# Designing a minibinder for a halobacterial RiPP protein

Our target is a CGCGG family rSAM-modified RiPP protein from Halobacteria.

Target sequence: MTTDSRPADHDRETPDSATDRVHDTSWSANLEHPRHAADRDLVVSEAVAAVEHTTAGHHVNLVTHGDHGHPETYLYDALAERFDGVAYEYVEQCGCGGHVTRVYVE

Starting binder: SAFTFTLEEKLEIFRAILEENGKDPAMAAHKFHRFIREVAGDAITEEEEDQIVNEYMDDFRAVIEEAQQ

Modelled complex:
């Protein structure tokens, strides 16, 4: 069966991003794009979205842009404020300079 | 184009990354994403980068399942 995928010319939905899709397995959220370097609030909002879209029983690795420093200084309070009882741990600073925090969703 | 790999090349790269990261699929996917970014540099947008990774996730799933047996 062949389908002709024609985009709507003038009613474009917000494009799906990885943090807006439900993930049924453990995954990593890339929060170190150039737009993230420019906007720490965007890092926080997308980190929250990533956790919200991770299925119970799985984890998400939040890879935050290194220009914002260690995520404990700005991200972990936001996670604790939004999610009661969510377990997380700092994993590493990867060779890319980004900081990896693993969040376990129960 | 500035970035072209065959499917077989991408799978071999991903398998190597998987082994380097304790066969942890979530970390391997992240490191593969970083590899794509390093090779492509400014030649692709963030959306194009995500699309390339997403196009191969089903194929990576098979490699992951093999590694976990």
């Amino acid at each position: 069966m062949t389908t002709d995928s024609r985009p709507a010319d003038h009613d474009r939905e917000t494009p799906d991003s990885a943090t807006d899709r439900v993930h049924d397995t453990s995954w990593s959220a890339n929060l170190e794009h150039p737009r993230h370097a420019a906007d720490r609030d965007l890092v926080v909002s997308e980190a929250v979205a990533a956790v919200e879209h991770t299925t119970a029983g799985h984890h998400v690795n939040l890879v935050t842009h290194g220009d914002h420093g260690h995520p404990e200084t700005y991200l972990y309070d936001a996670l604790a404020e939004r999610f009661d009882g969510v377990a997380y741990e700092y994993v590493e600073q990867c060779g890319c300079g980004g900081h990896v925090t693993r969040v376990y969703v129960e | 184009s500035a970035f072209t790999f065959t499917l077989e090349e991408k799978l071999e790269i991903f398998r190597a990354i998987l082994e380097e990261n304790g066969k942890d699929p979530a970390m391997a996917a992240h490191k593969f994403h970083r590899f794509i970014r390093e090779v492509a540099g400014d030649a692709i947008t963030e959306e194009e980068e995500d699309q390339i990774v997403n196009e191969y996730m089903d194929d990576f799933r098979a490699v992951i399942e093999e590694a976990q047996q």

Every structure and change in binding described here is a computer prediction, not an experimental observation.

## Around target Ser28, Asn30 and His33

We begin with A29E and E46D, which together probably improve binding, according to the prediction. On binder helix 2, Ala29 has no lasting contact, whereas the longer Glu29 hydrogen-bonds to the backbone of target Ser28. On helix 3, Asp46 keeps the salt bridge to target Arg35 and the packing against target His33, but lets go of Pro34. Binder Glu49 and Asp50 also pick up hydrogen bonds to target Asn30 and His33, respectively. We can't divide the credit, and both substitutions go forward.

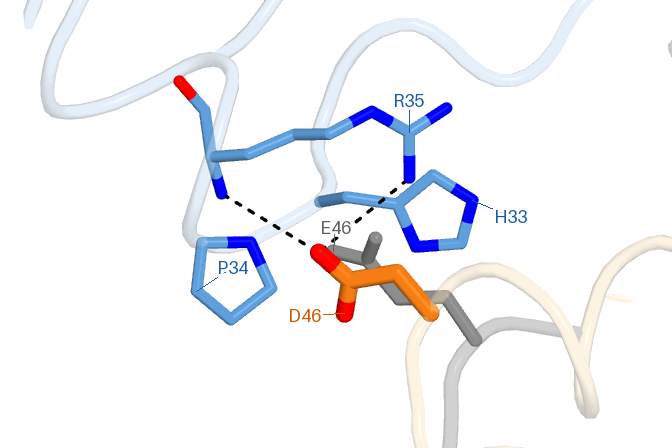
E46D beside target His33, Pro34 and Arg35, with the old side chain gray, the new one orange and target residues blue. Only one of the repeated predictions is pictured each time, with dashes for its possible hydrogen bonds; a bond that most other predictions lack is treated as absent in the text.

Now take the binder's own His33. Our summary for H33F: a predicted setback. The histidine rests against target Asn30 and hydrogen-bonds to it; with phenylalanine, the binder can't be placed reliably. A ring without polar atoms presumably suits this spot poorly, so histidine stays.

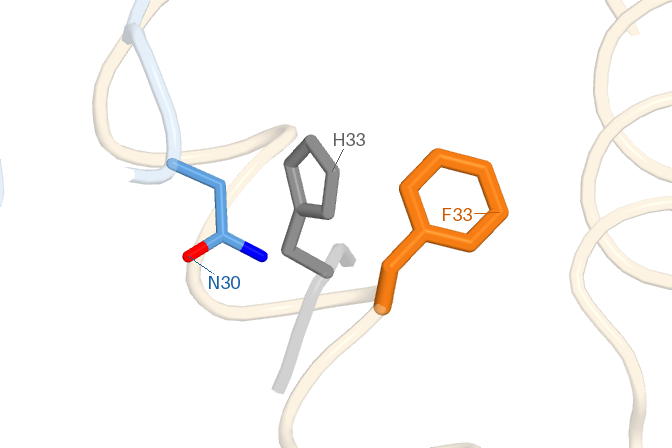
Binder H33F next to target Asn30.

At the same position, the H33Q change is predicted to help binding. Glutamine trades the contacts with target Asn30 for a hydrogen bond to the Ser28 backbone, which binder Glu29 also holds. Its flexible amide seems a better match for this strand, and we carry Gln33 forward.

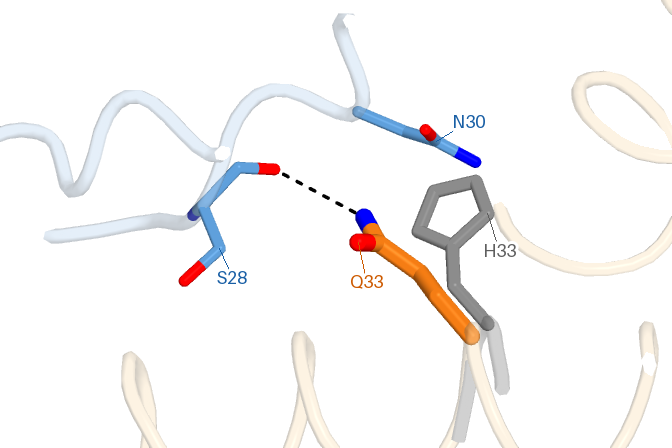
Binder H33Q with target Ser28 and Asn30.

Next comes Q33N, which is expected to impair binding. Asparagine offers the same amide on an arm one carbon shorter, and the bond to target Ser28 disappears, suggesting that reach matters. The binder shifts: its Met27 and His30 find new packing, but its Glu29 and Asp50 lose their hydrogen bonds. We keep glutamine.

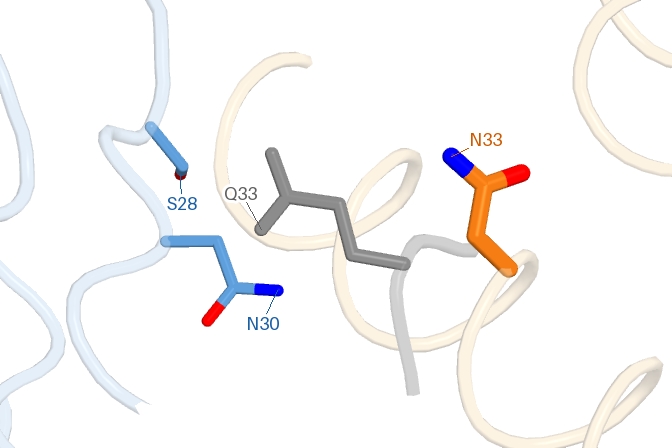
Binder Q33N with target Ser28 and Asn30.

## Helices 2 and 3 and the target's arginines

For E29M, D50F, N54H and R61H together, the computed verdict is a large setback. In the best design so far, Glu29 bonds to target Ser28, Asp50 engages target His33 and Arg35, and Asn54 bonds to target Arg21, while Arg61 has no regular partner. The variant has no dependable placement. Swapping two engaged acids for hydrophobic groups is a plausible cause, and we keep none of these substitutions.

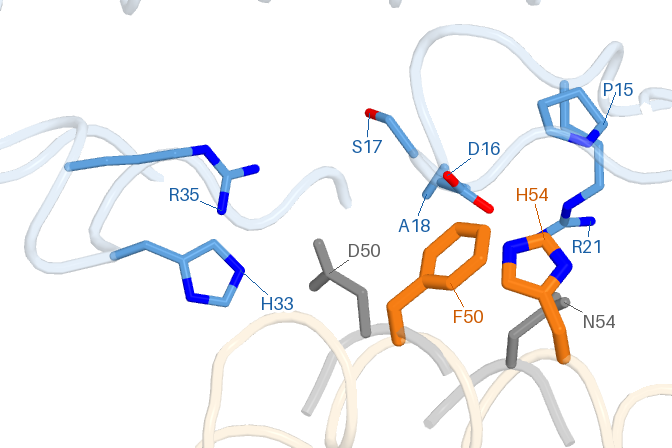
D50F and N54H laid onto the earlier pose, with target residues including Arg21, His33 and Arg35.

The combined D46S, E49K and D50Y change hurts predicted binding. All three original acids lie against target His33, and Asp46 and Asp50 also pair with target Arg35. None of their replacements holds a contact. The binder moves, gaining interactions through its Asp24 but losing Glu29's hydrogen bond and Lys31's salt bridge to target Glu92. The patch around Arg35 apparently favors negative charge, and the acids stay.

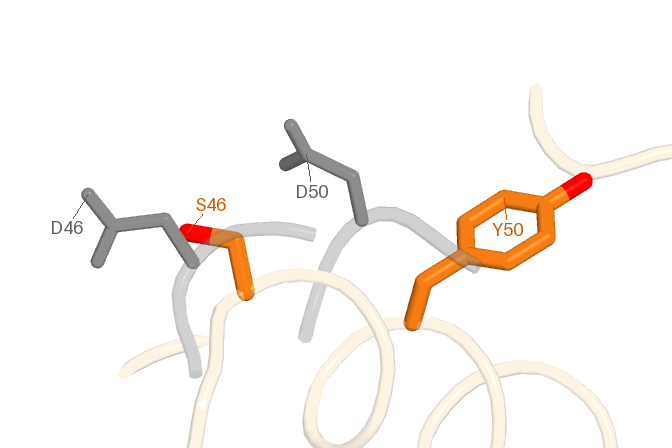
D50Y and D46S, with the old binder laid onto the new pose and no target residue near enough to draw.

Taken together, E29L, H30R, D50S and N54E are expected to impair binding severely. This step replaces the side chains that bond to target Ser28, His33, Arg35 and Arg21, and puts a charged arginine where binder His30 leans on hydrophobic target Val63. No trustworthy complex emerges, so we can't say which substitution costs most. We set them all aside.

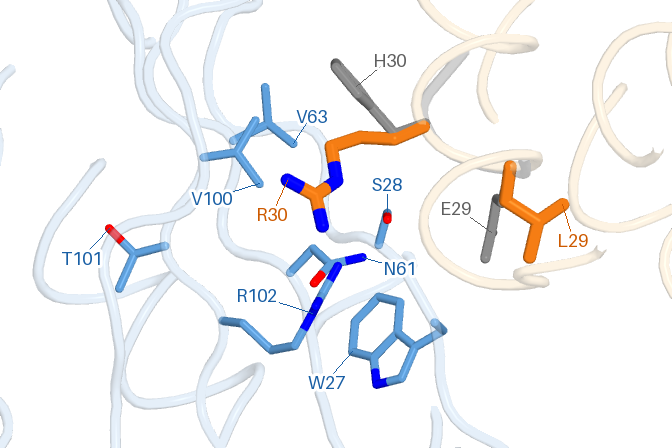
H30R and E29L laid onto the earlier pose, with target residues including Trp27, Ser28 and Val63.

Our summary for M27I with D46N: a large predicted setback. Beforehand, binder Met27 lies against target Glu92, and Asp46 contacts target His33 and Arg35; afterward, the binder's position is uncertain. Asparagine has roughly aspartate's shape without its charge, which points toward the salt bridge with Arg35. But branched isoleucine could also fit poorly, and neither substitution is kept.

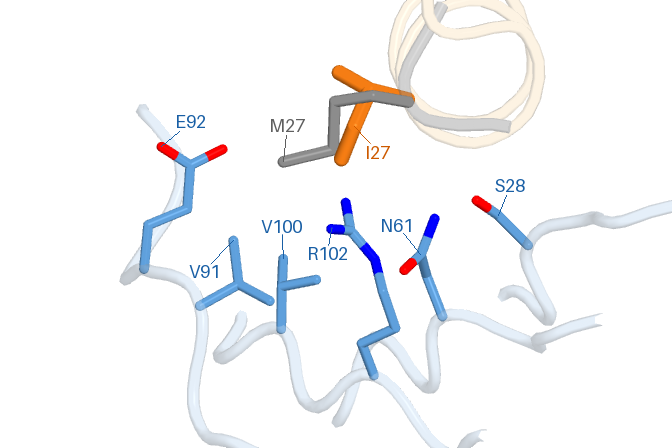
M27I among target residues including Asn61, Glu92 and Val100.

The combination of A43L, Q51R, I52L and A62E helps modelled binding greatly. None of the four original residues holds on to the target, and of the new ones only Arg51 even grazes it, at Asp16. Elsewhere, binder Glu29, Arg37 and Asp46 gain packing against target Ser28, Pro34 and Arg35, respectively. Attraction to Asp16 or a subtle resettling of the helices might contribute, but the direct contacts don't explain so large a gain. This becomes the best design so far.

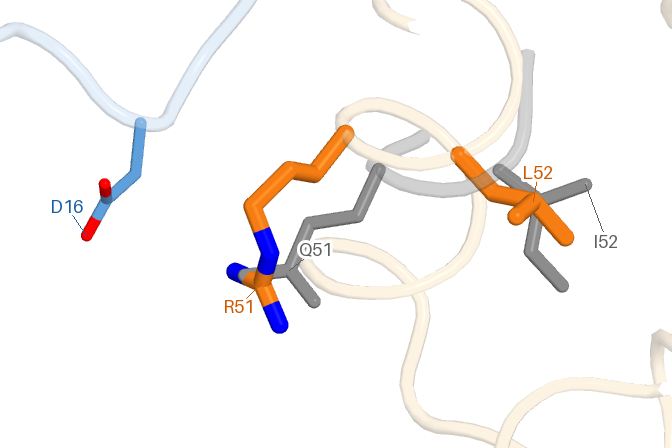
Q51R and I52L, with target Asp16.

## Along the target strand at Trp27 and Ser28

Now we see E29L alone, and it is predicted to impair binding sharply. Binder Glu29 lies against target Trp27 and Ser28 while bonding to the Ser28 backbone. Leucine's side chain can't form that bond, and it loses the packing too. Binder Gln33 also releases Ser28, so the glutamate may help seat this stretch of helix. We retain it.

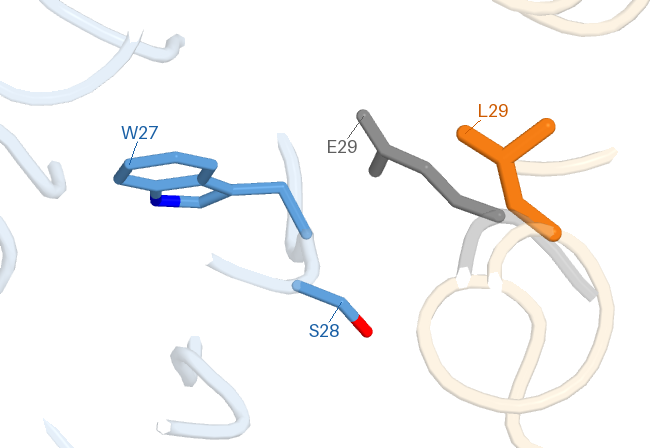
E29L beside target Trp27 and Ser28.

For M27S with R34L, the prediction is a setback. Binder Met27 only brushes the target here, and serine adds a hydrogen bond to target Arg102. Leu34 still touches target Cys96 but gives up arginine's salt bridge to Glu32. Binder Ala26 and Gln33 also lose their bonds to target Ser28. New contacts around binder Asp24 and Pro25 don't seem to repay those losses, and we drop the pair.

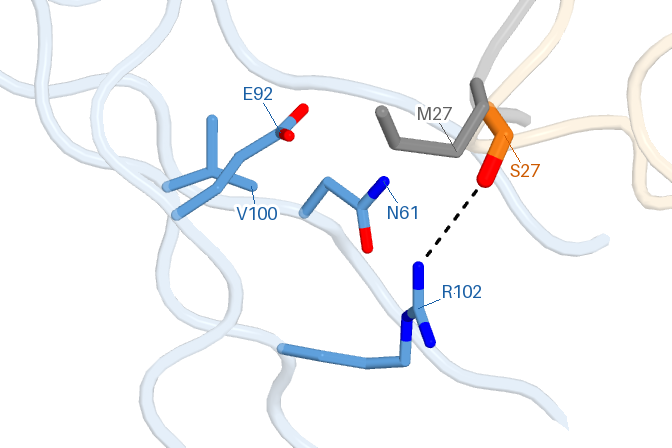
M27S with target Asn61, Glu92, Val100 and Arg102.

The E49P change hurts computed binding badly. Binder Glu49 rests on target His33, while proline has no lasting contact. Proline also lacks the backbone hydrogen that a helix relies on, so it may distort helix 3. That would fit the distant damage: binder Glu29 loses its hold on target Trp27 and Ser28. Although binder Glu47 gains a salt bridge to target Arg35, we stay with Glu49.

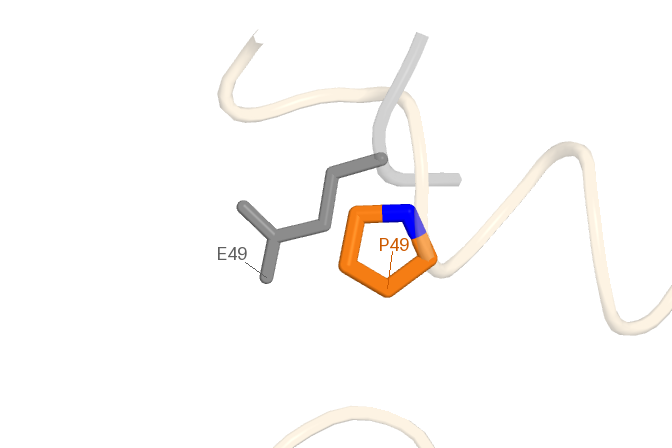
E49P, with the old binder laid onto the new pose and no target residue within drawing range.

Back on helix 2, E29Y is expected to weaken binding greatly. Notice that tyrosine preserves the packing against target Trp27 and Ser28, but not the backbone hydrogen bond. Binder Ala26's bond to Ser28 and Lys31's salt bridge go as well, despite new contacts elsewhere. Together with the leucine result, this suggests that a hydrophobic surface can't stand in for glutamate's polar tip. Glu29 remains.

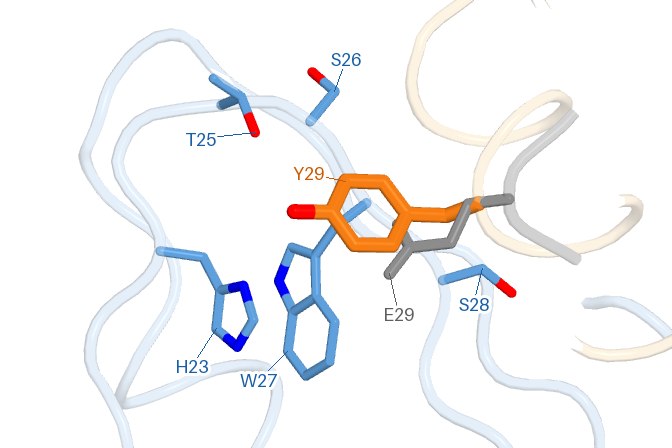
E29Y with target His23, Thr25, Ser26, Trp27 and Ser28.

Our summary for A26L with E29L: a major setback in the prediction. Little Ala26 of the binder tucks against target Ser26 and Trp27, close enough for its backbone to bond to Ser28, the residue Glu29 also grips. With two leucines, no convincing arrangement appears, and we keep neither. Crowding at position 26 is possible, but E29L is already very costly alone.

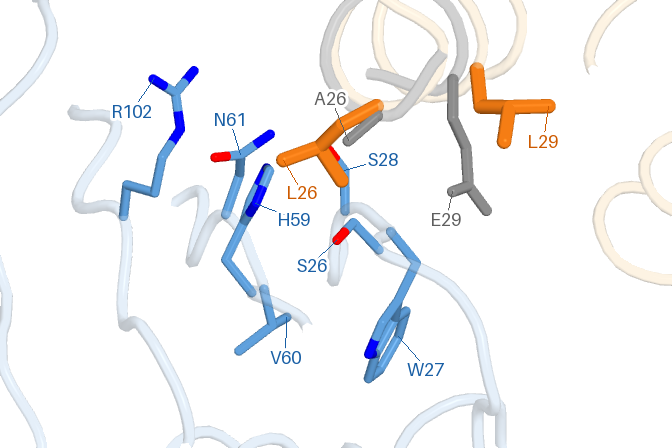
A26L and E29L laid onto the earlier pose, with target residues including Ser26, Trp27 and Ser28.

The joint D24S, A26L, H30L and Q33M change is predicted to hurt binding heavily. Ser24 forfeits aspartate's salt bridge to target Arg102. Leu26 leaves alanine's site for target Asn61, Val91 and Val100, while Leu30 preserves histidine's packing on target Val63 and Cys94. Met33 touches target Ser28 without glutamine's hydrogen bond. The binder slides, and although its Glu29 finds another bond to Ser28, it loses the backbone one. Packing again seems a poor exchange for well-placed polar contacts, and we leave this variant behind.

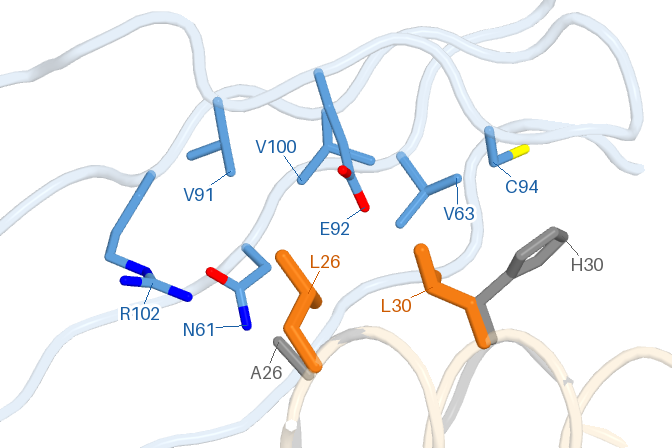
A26L and H30L, with the old binder laid onto the new pose, near target residues including Asn61, Val63, Val91, Cys94 and Val100.

## The charged flanks and the supporting helices

D46L with N54G probably impairs binding a great deal, by the model's estimate. Binder Asp46 pairs with target Arg35, and Asn54 hydrogen-bonds to target Arg21. Neither replacement has a side chain that can do so, and the binder finds no reliable position. Glycine may also loosen helix 3. We can't separate these effects, and both original residues stay.

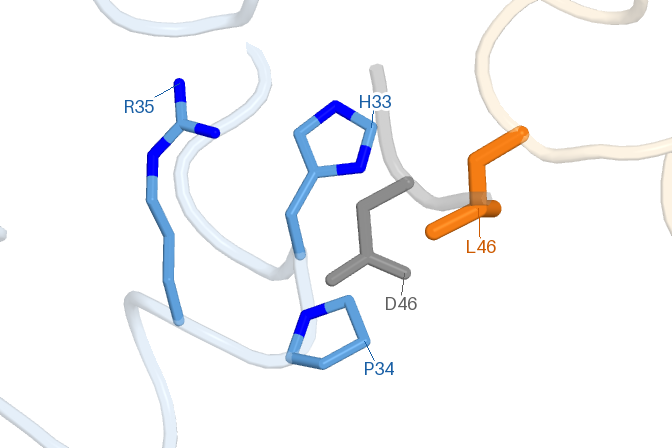
D46L beside target His33, Pro34 and Arg35.

For K31Y, R34M and N54R, the computed result is a large setback. Tyr31 merely skims target Cys94 and Met34 keeps only target Cys96, so the salt bridges to target Glu92 and Glu32 are gone. Arg54 loses asparagine's contact with target Arg21, perhaps through repulsion between like charges. The binder shifts, with its Asp24 gaining contacts as its Glu29 loses the strand. The best design so far is unchanged.

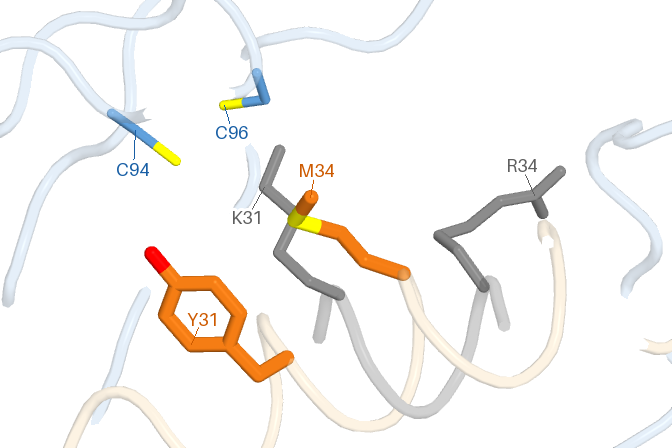
R34M and K31Y, with the old binder laid onto the new pose, near target Cys94 and Cys96.

The combined K10L, L11K and I44L change is predicted to help binding. Positions 10 and 11 sit on binder helix 1 and position 44 in a loop, and none engages the target before or after. Binder Asn54 even loses its packing on target Arg21. The contacts don't account for the gain, though better packing within the binder is one possibility. We keep all three.

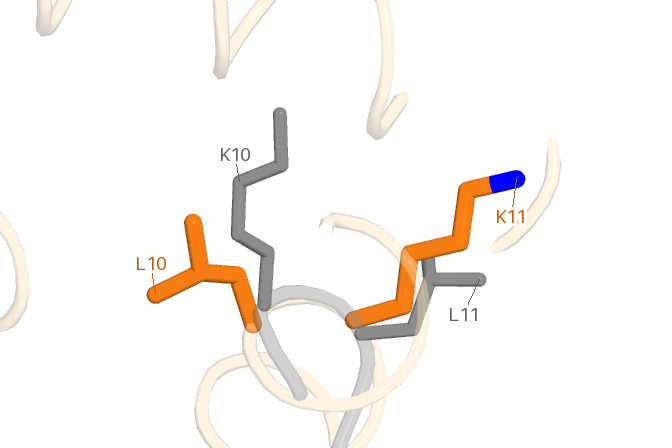
K10L and L11K, with no target residue close enough to draw.

## The interface as a whole

That last step gives us the best design overall, predicted to bind far better than the start. It carries K10L, L11K, A29E, H33Q, A43L, I44L, E46D, Q51R, I52L and A62E.

Final binder: SAFTFTLEELKEIFRAILEENGKDPAMAEHKFQRFIREVAGDLLTDEEEDRLVNEYMDDFREVIEEAQQ

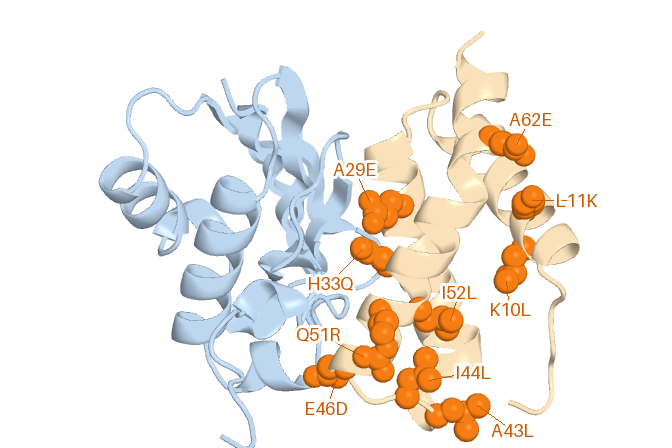
The whole final complex, with the target pale blue, the binder pale orange and side chains that differ from the start as orange spheres.

So what does this target want? Most clearly, the predictions favor hydrogen bonds from helix 2 to the backbone of target Ser28, supplied by glutamate at binder position 29 and glutamine at 33. Single substitutions support both choices. Beside them, binder Ala26 fits closely against target Ser26 and Trp27, and His30 covers target Val63 and Cys94.

Around that center, the predictions favor complementary charges, although this evidence comes from grouped substitutions and modelled contacts. Binder Asp24, Lys31 and Arg34 pair with target Arg102, Glu92 and Glu32, respectively. On helix 3, acids at 46, 47 and 50 gather around target Arg35, and Glu49 rests on target His33. Binder Arg51 pairs with target Asp16, and binder Asp58 with target Arg21, though binder Arg61 leaves a like charge nearby.

The predictions argue against leucine or tyrosine at binder position 29, phenylalanine or the short asparagine at 33, and proline at 49. More tentatively, they favor keeping position 26 small and leaving the acidic face of helix 3 intact.